Interviewer: Which surface of the target does this binder cover?

Designer: A patch of helices and loops on a CsbD family protein from Hyphomicrobiales, mixing hydrophobic and charged side chains. All structures and outcomes here are computed, with nothing measured in an assay.

Interviewer: The target sequence is: MDWNRVEGNWKQIKGKVKEQWGRLTDDDLDVIAGKRDQLEGKIQDRYGLEKDRVRTEIDEWYKRQGW

The starting binder, a nanobody, is: QVQLVESGGGLVQAGGSLRLSCAVSGRTSIVKNVGWFRQAPGKEREFVAGILLEIGETYVADSAKGRFTISRDNAKNSVYLQMDSLKPEDTALYYCAASRAMLDLGQAKPSLFNYWGQGTQVTVSS

Numbering runs sequentially along each chain, without an antibody scheme. What comes of G to D at position 56 in CDR2, with A to S at position 101 and L to R at position 112 in CDR3?

Designer: That candidate scores below the starting design, which remains the reference, our best so far. Binder S101 keeps alanine's contact with target Q20, and both S101 and R112 add hydrogen bonds to the backbone of target E19. Position 56 has no lasting partner either way. These contacts don't explain the loss.

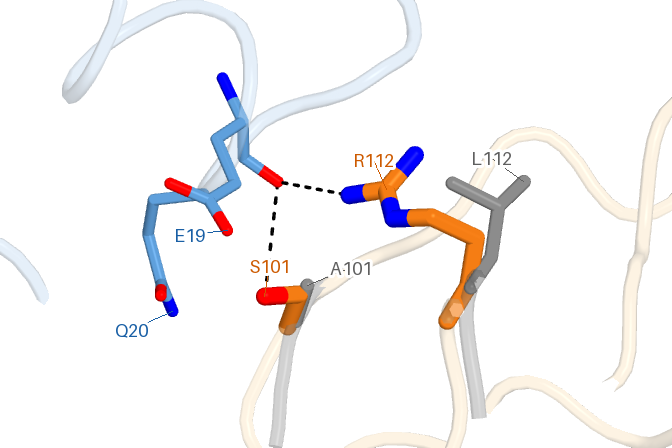
A to S at position 101 and L to R at position 112 near target E19 and Q20, with old side chains gray, new ones orange and target residues blue. The close-ups each come from a single predicted structure, whose polar contacts are dashed; the text counts only contacts that most of the models share.

Interviewer: And E to A at position 54 in CDR2, with G to D at position 56 and A to S at position 101?

Designer: Computed binding goes up, and all three substitutions enter the reference. Binder E54 lies against target L49 and forms a salt bridge with R53, but also sits near the target's negative E57. Alanine only grazes L49 and R53, so relief from repulsion may outweigh the lost bridge. Binder S101 again bonds to target E19, while D56 has no steady partner.

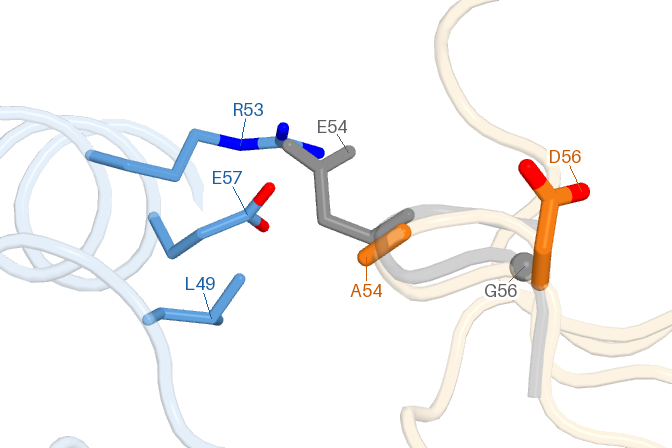
E to A at position 54 and G to D at position 56, with target L49, R53 and E57.

Interviewer: What about I to V at position 55 in CDR2, plus S to V at position 101?

Designer: The pair comes out far behind in the prediction. Binder V55 still meets target L49, with one carbon fewer. V101 rests on target Q20 but has no hydroxyl for the E19 backbone. Either substitution could be responsible.

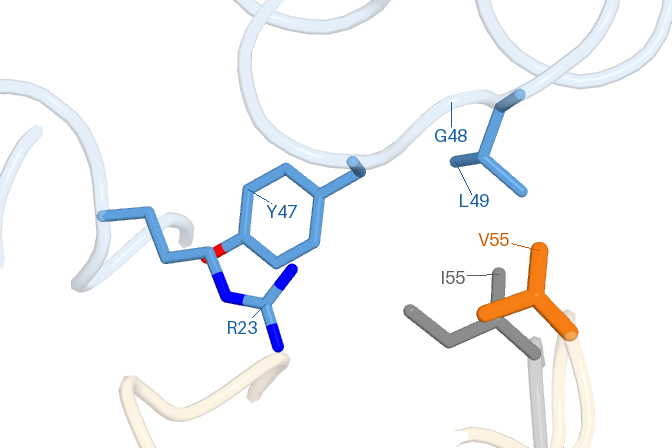
I to V at position 55, with target R23, Y47, G48 and L49.

Interviewer: How does S to E at position 101 fare alone?

Designer: It is predicted to destabilize the complex severely. The glutamate contacts target E19 and Q20, but trades serine's hydrogen bond for a negative charge beside E19. Repulsion is a likely cause, perhaps along with the added bulk.

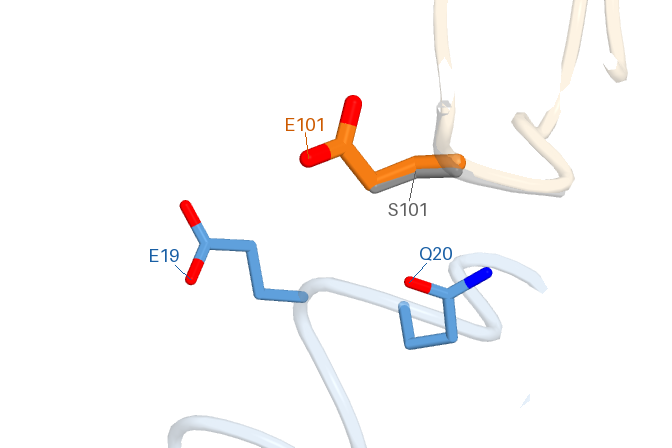
S to E at position 101 beside target E19 and Q20.

Interviewer: Take D to G at position 56, S to A at position 101 and L to M at position 112.

Designer: Computed binding is about level, so the reference stands. Positions 56 and 112 have no stable contact before or after. Binder A101 loses the bond to target E19 but stays against Q20. Since two earlier substitutions are undone here without evident cost, A54 probably accounts for that earlier gain.

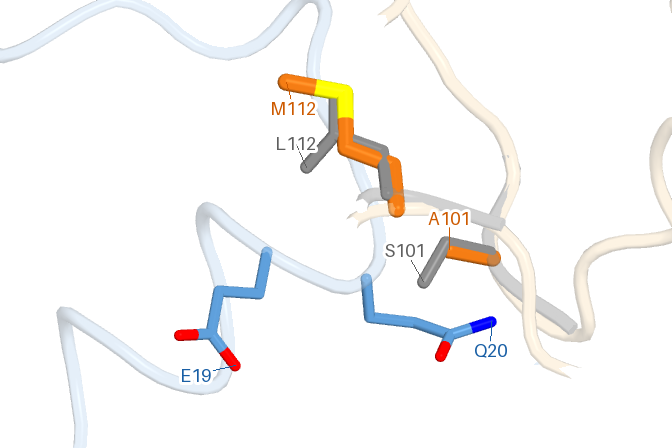
S to A at position 101 and L to M at position 112, with target E19 and Q20.

Interviewer: What of I to V at position 55 and E to M at position 57 in CDR2, with M to F at position 102 in CDR3?

Designer: They are expected to reduce affinity. The salt bridge from the binder's E57 to target R23 disappears. Binder F102 preserves methionine's backbone hydrogen bonds to target Q20, G22 and Y47, still nestles against W21 and Y47, and also reaches L49. The lost charge pair may matter, but the three effects can't be separated.

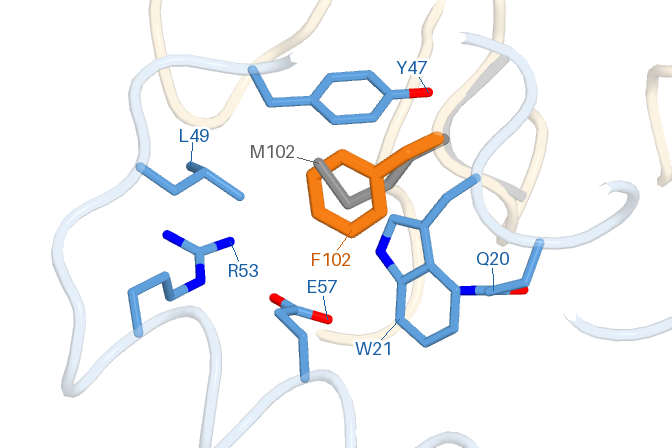
M to F at position 102 among target Q20, W21, Y47, L49, R53 and E57.

Interviewer: And R to E at position 100 with A to L at position 108, both in CDR3?

Designer: This candidate is predicted to stabilize the complex and becomes the reference. Binder R100 holds a positive charge near target R64; glutamate turns that into a salt bridge and retains the backbone hydrogen bond to Q20. Neither residue at 108 engages the target steadily, so the charge reversal is the likelier contributor, though it isn't isolated.

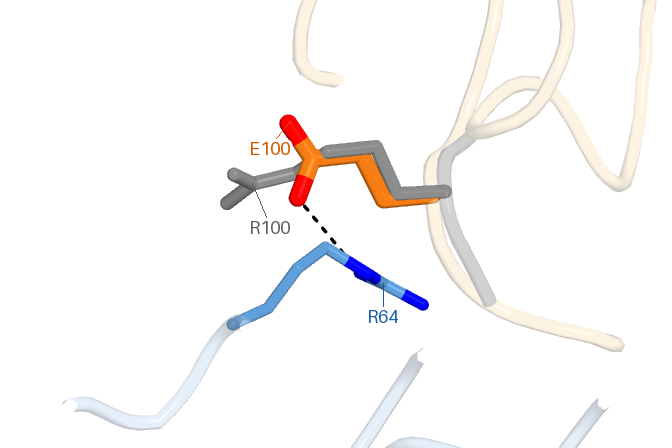
R to E at position 100 beside target R64.

Interviewer: What happens with R to A at position 27 and K to Q at position 32 in CDR1, plus Y to N at position 59 in CDR2?

Designer: Computed binding goes down sharply. Binder K32 forms salt bridges with target E57 and E60, whereas glutamine offers just a hydrogen bond to E57. Binder Y59's hydrogen bond to target R23 also goes, as does R27's faint contact with target R64. Those polar losses plausibly add up.

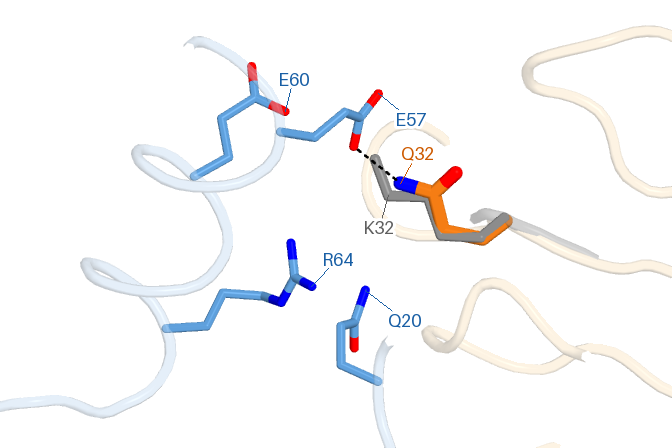
K to Q at position 32, with target Q20, E57, E60 and R64.

Interviewer: How about M to L at position 102 by itself?

Designer: It scores far below the reference. Leucine makes the same backbone bonds and sits against the same target rings, W21 and Y47, so the contacts leave this drop unexplained.

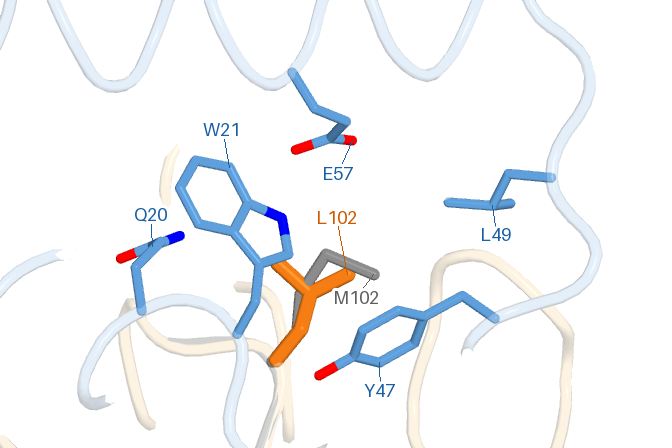
M to L at position 102 among target Q20, W21, Y47, L49 and E57.

Interviewer: And Y to R at position 59 with M to Q at position 102?

Designer: They are expected to reduce affinity greatly. Binder R59 loses tyrosine's bond to target R23. Q102 keeps the backbone bonds and adds a hydrogen bond to target E57, but its polar amide may suit the aromatic patch poorly. Elsewhere, binder D104 gains a salt bridge to target R23, while binder K32 loses its bridge to target E57 and binder L52 leaves target Y47.

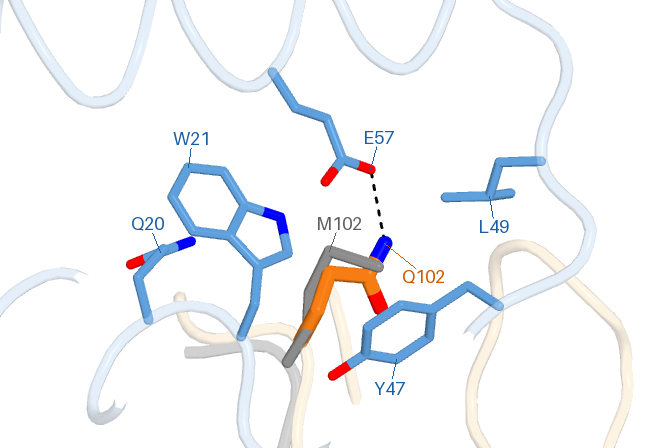
M to Q at position 102 among target Q20, W21, Y47, L49 and E57.

Interviewer: Consider I to N at position 30 in CDR1, with M to T at position 102 and D to Y at position 104 in CDR3.

Designer: That candidate falls far behind in the prediction. In the reference, binder I30 leans on target R64, M102 on target W21 and Y47, and D104 on target G22 and R23. With all three replaced, the binder can't be placed reliably, so its new contacts are unknown.

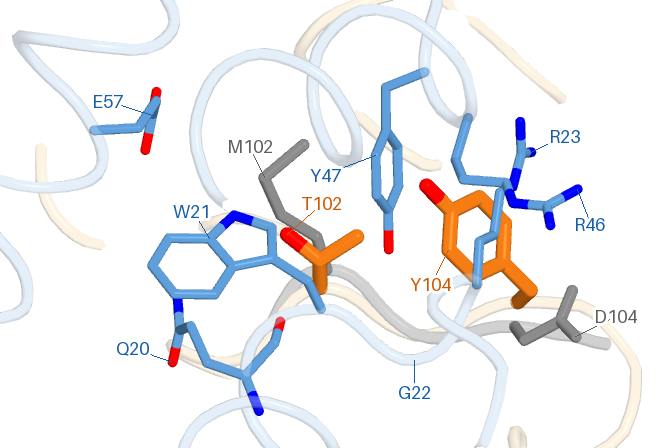
M to T at position 102 and D to Y at position 104, overlaid on the reference pose, with target Q20, W21, G22, R23 and Y47.

Interviewer: What does L to R at position 112 do alone?

Designer: It is expected to enhance affinity, and it is carried forward. Leucine has no lasting partner, while the longer arginine donates a hydrogen bond to the backbone of target E19, which probably helps. That bond also appears in the losing first candidate, so its value seems to depend on the surrounding sequence.

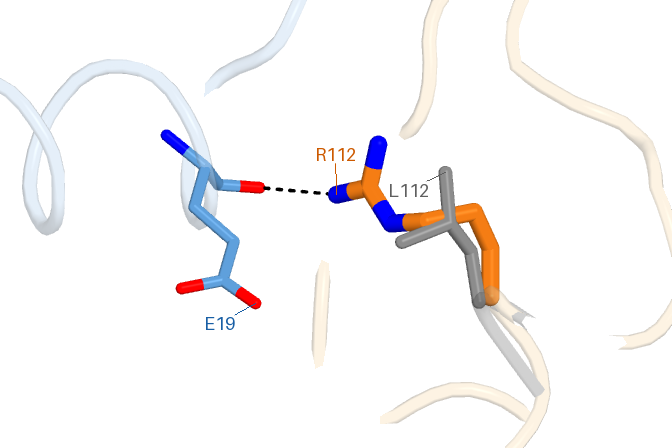
L to R at position 112 beside target E19.

Interviewer: And S to G at position 29 in CDR1, with S to A at position 101?

Designer: The prediction is essentially unchanged, and neither is kept. Position 29 skims target E60 either way. Alanine again gives up the bond to target E19, suggesting serine's hydroxyl is dispensable, although binder D104 also shifts from target G22 into a salt bridge with R23.

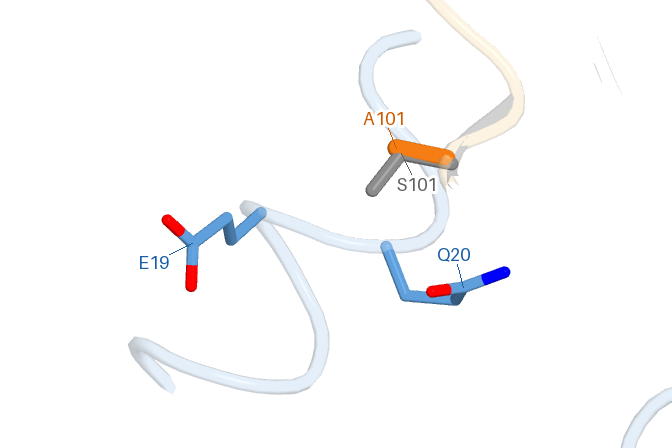
S to A at position 101 beside target E19 and Q20.

Interviewer: What follows from I to W at position 30 and E to S at position 100?

Designer: They score about even with the reference, which stays. Tryptophan lies against target R64 as isoleucine does. Binder S100 loses the salt bridge but has backbone hydrogen bonds to target Q20 and R64. Perhaps avoiding a positive charge at 100 matters more than supplying a negative one, unless tryptophan is compensating.

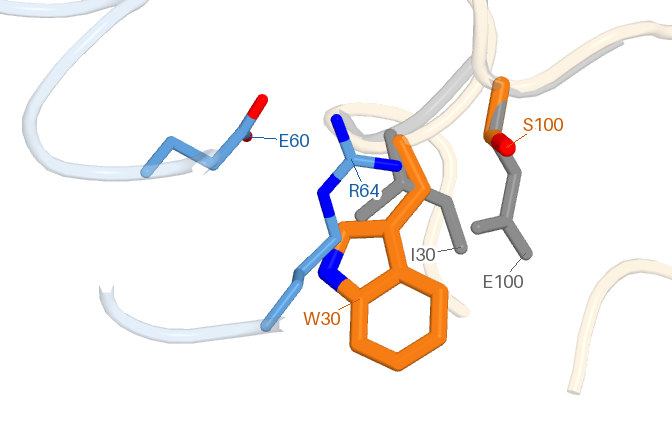
I to W at position 30 and E to S at position 100, with target E60 and R64.

Interviewer: How about L to F at position 52 and I to M at position 55 in CDR2, with S to T at position 101?

Designer: Computed binding goes down. Binder F52 loses leucine's hold on target Y47 and merely brushes R23, though binder M55 covers both Y47 and L49. T101 touches target E19 and Q20 without serine's hydrogen bond. Binder I30, Y59 and D104 lose contacts too, so the larger side chains may be shifting the fit.

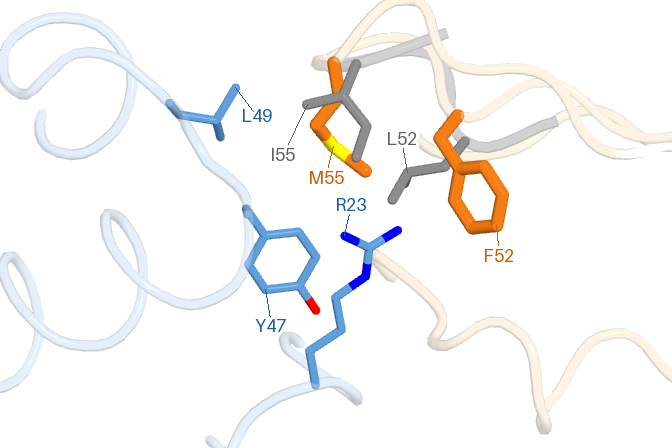
L to F at position 52 and I to M at position 55, with target R23, Y47 and L49.

Interviewer: And D to L at position 104?

Designer: It is predicted to destabilize the complex strongly. Aspartate fits against target G22 and R23, which leucine hardly contacts. A short, negative side chain presumably suits that arginine-bearing loop better than a hydrophobic one.

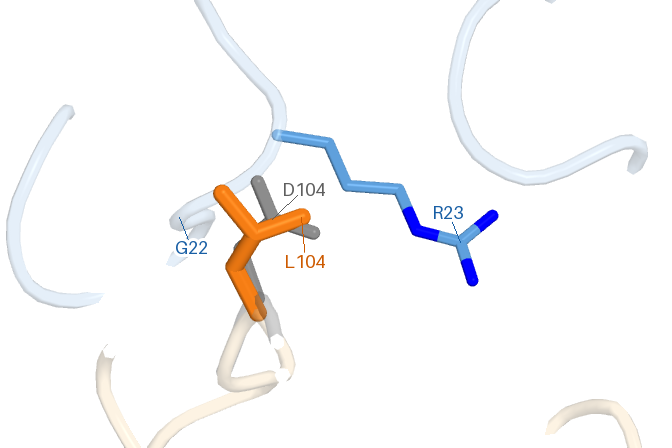
D to L at position 104 beside target G22 and R23.

Interviewer: What about M to L at position 102 with Q to E at position 107 in CDR3?

Designer: Computed binding holds about steady, leaving the reference in place. Leucine reproduces methionine's contacts. Binder E107 grazes target G22, as glutamine does, and now K18 too. Leucine's earlier penalty may be offset by weak attraction to that lysine, or by binder R112 now being present; the contacts don't settle it.

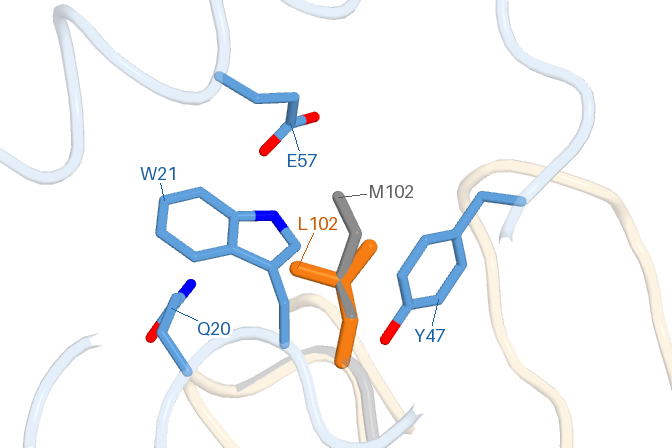
M to L at position 102 among target Q20, W21, Y47 and E57.

Interviewer: Which design is best overall?

Designer: The one carrying A54, D56, E100, S101, L108 and R112. It comes out far ahead of the start in the prediction, with a confidently modelled interface.

Its sequence is: QVQLVESGGGLVQAGGSLRLSCAVSGRTSIVKNVGWFRQAPGKEREFVAGILLAIDETYVADSAKGRFTISRDNAKNSVYLQMDSLKPEDTALYYCAASESMLDLGQLKPSRFNYWGQGTQVTVSS

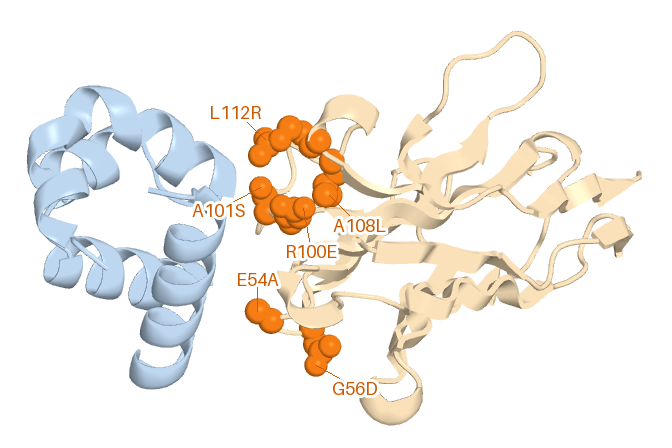
The whole final complex, with the target pale blue, the binder pale orange and side chains that differ from the start as orange spheres.

Interviewer: So what does this target want from a binder?

Designer: The predictions favor a hydrophobic center with matched charges around it. Binder position 102 bonds through its backbone to target Q20 and G22 and lays its side chain against W21 and Y47. Methionine is the safest choice there, with leucine tolerated in only one setting. Binder L52 and I55 extend that nonpolar surface over target Y47 and L49, beside a small, neutral residue at 54.

Around the center, they favor binder K32 facing target E57 and E60; binder E57, Y59 and D104 around target R23; and, in this sequence, binder R112 reaching the backbone of target E19. Near target R64, position 100 can be glutamate or, alongside W30, serine. Position 101 does best small, as serine or alanine. D56 and L108 come along with no demonstrated role.

They disfavor acidic side chains beside target E19 or E57, arginine at 100, and leucine at 104. Candidates with polar residues at 102 also fare poorly, though always with other substitutions present. Extra contacts alone are no assurance of better predicted binding.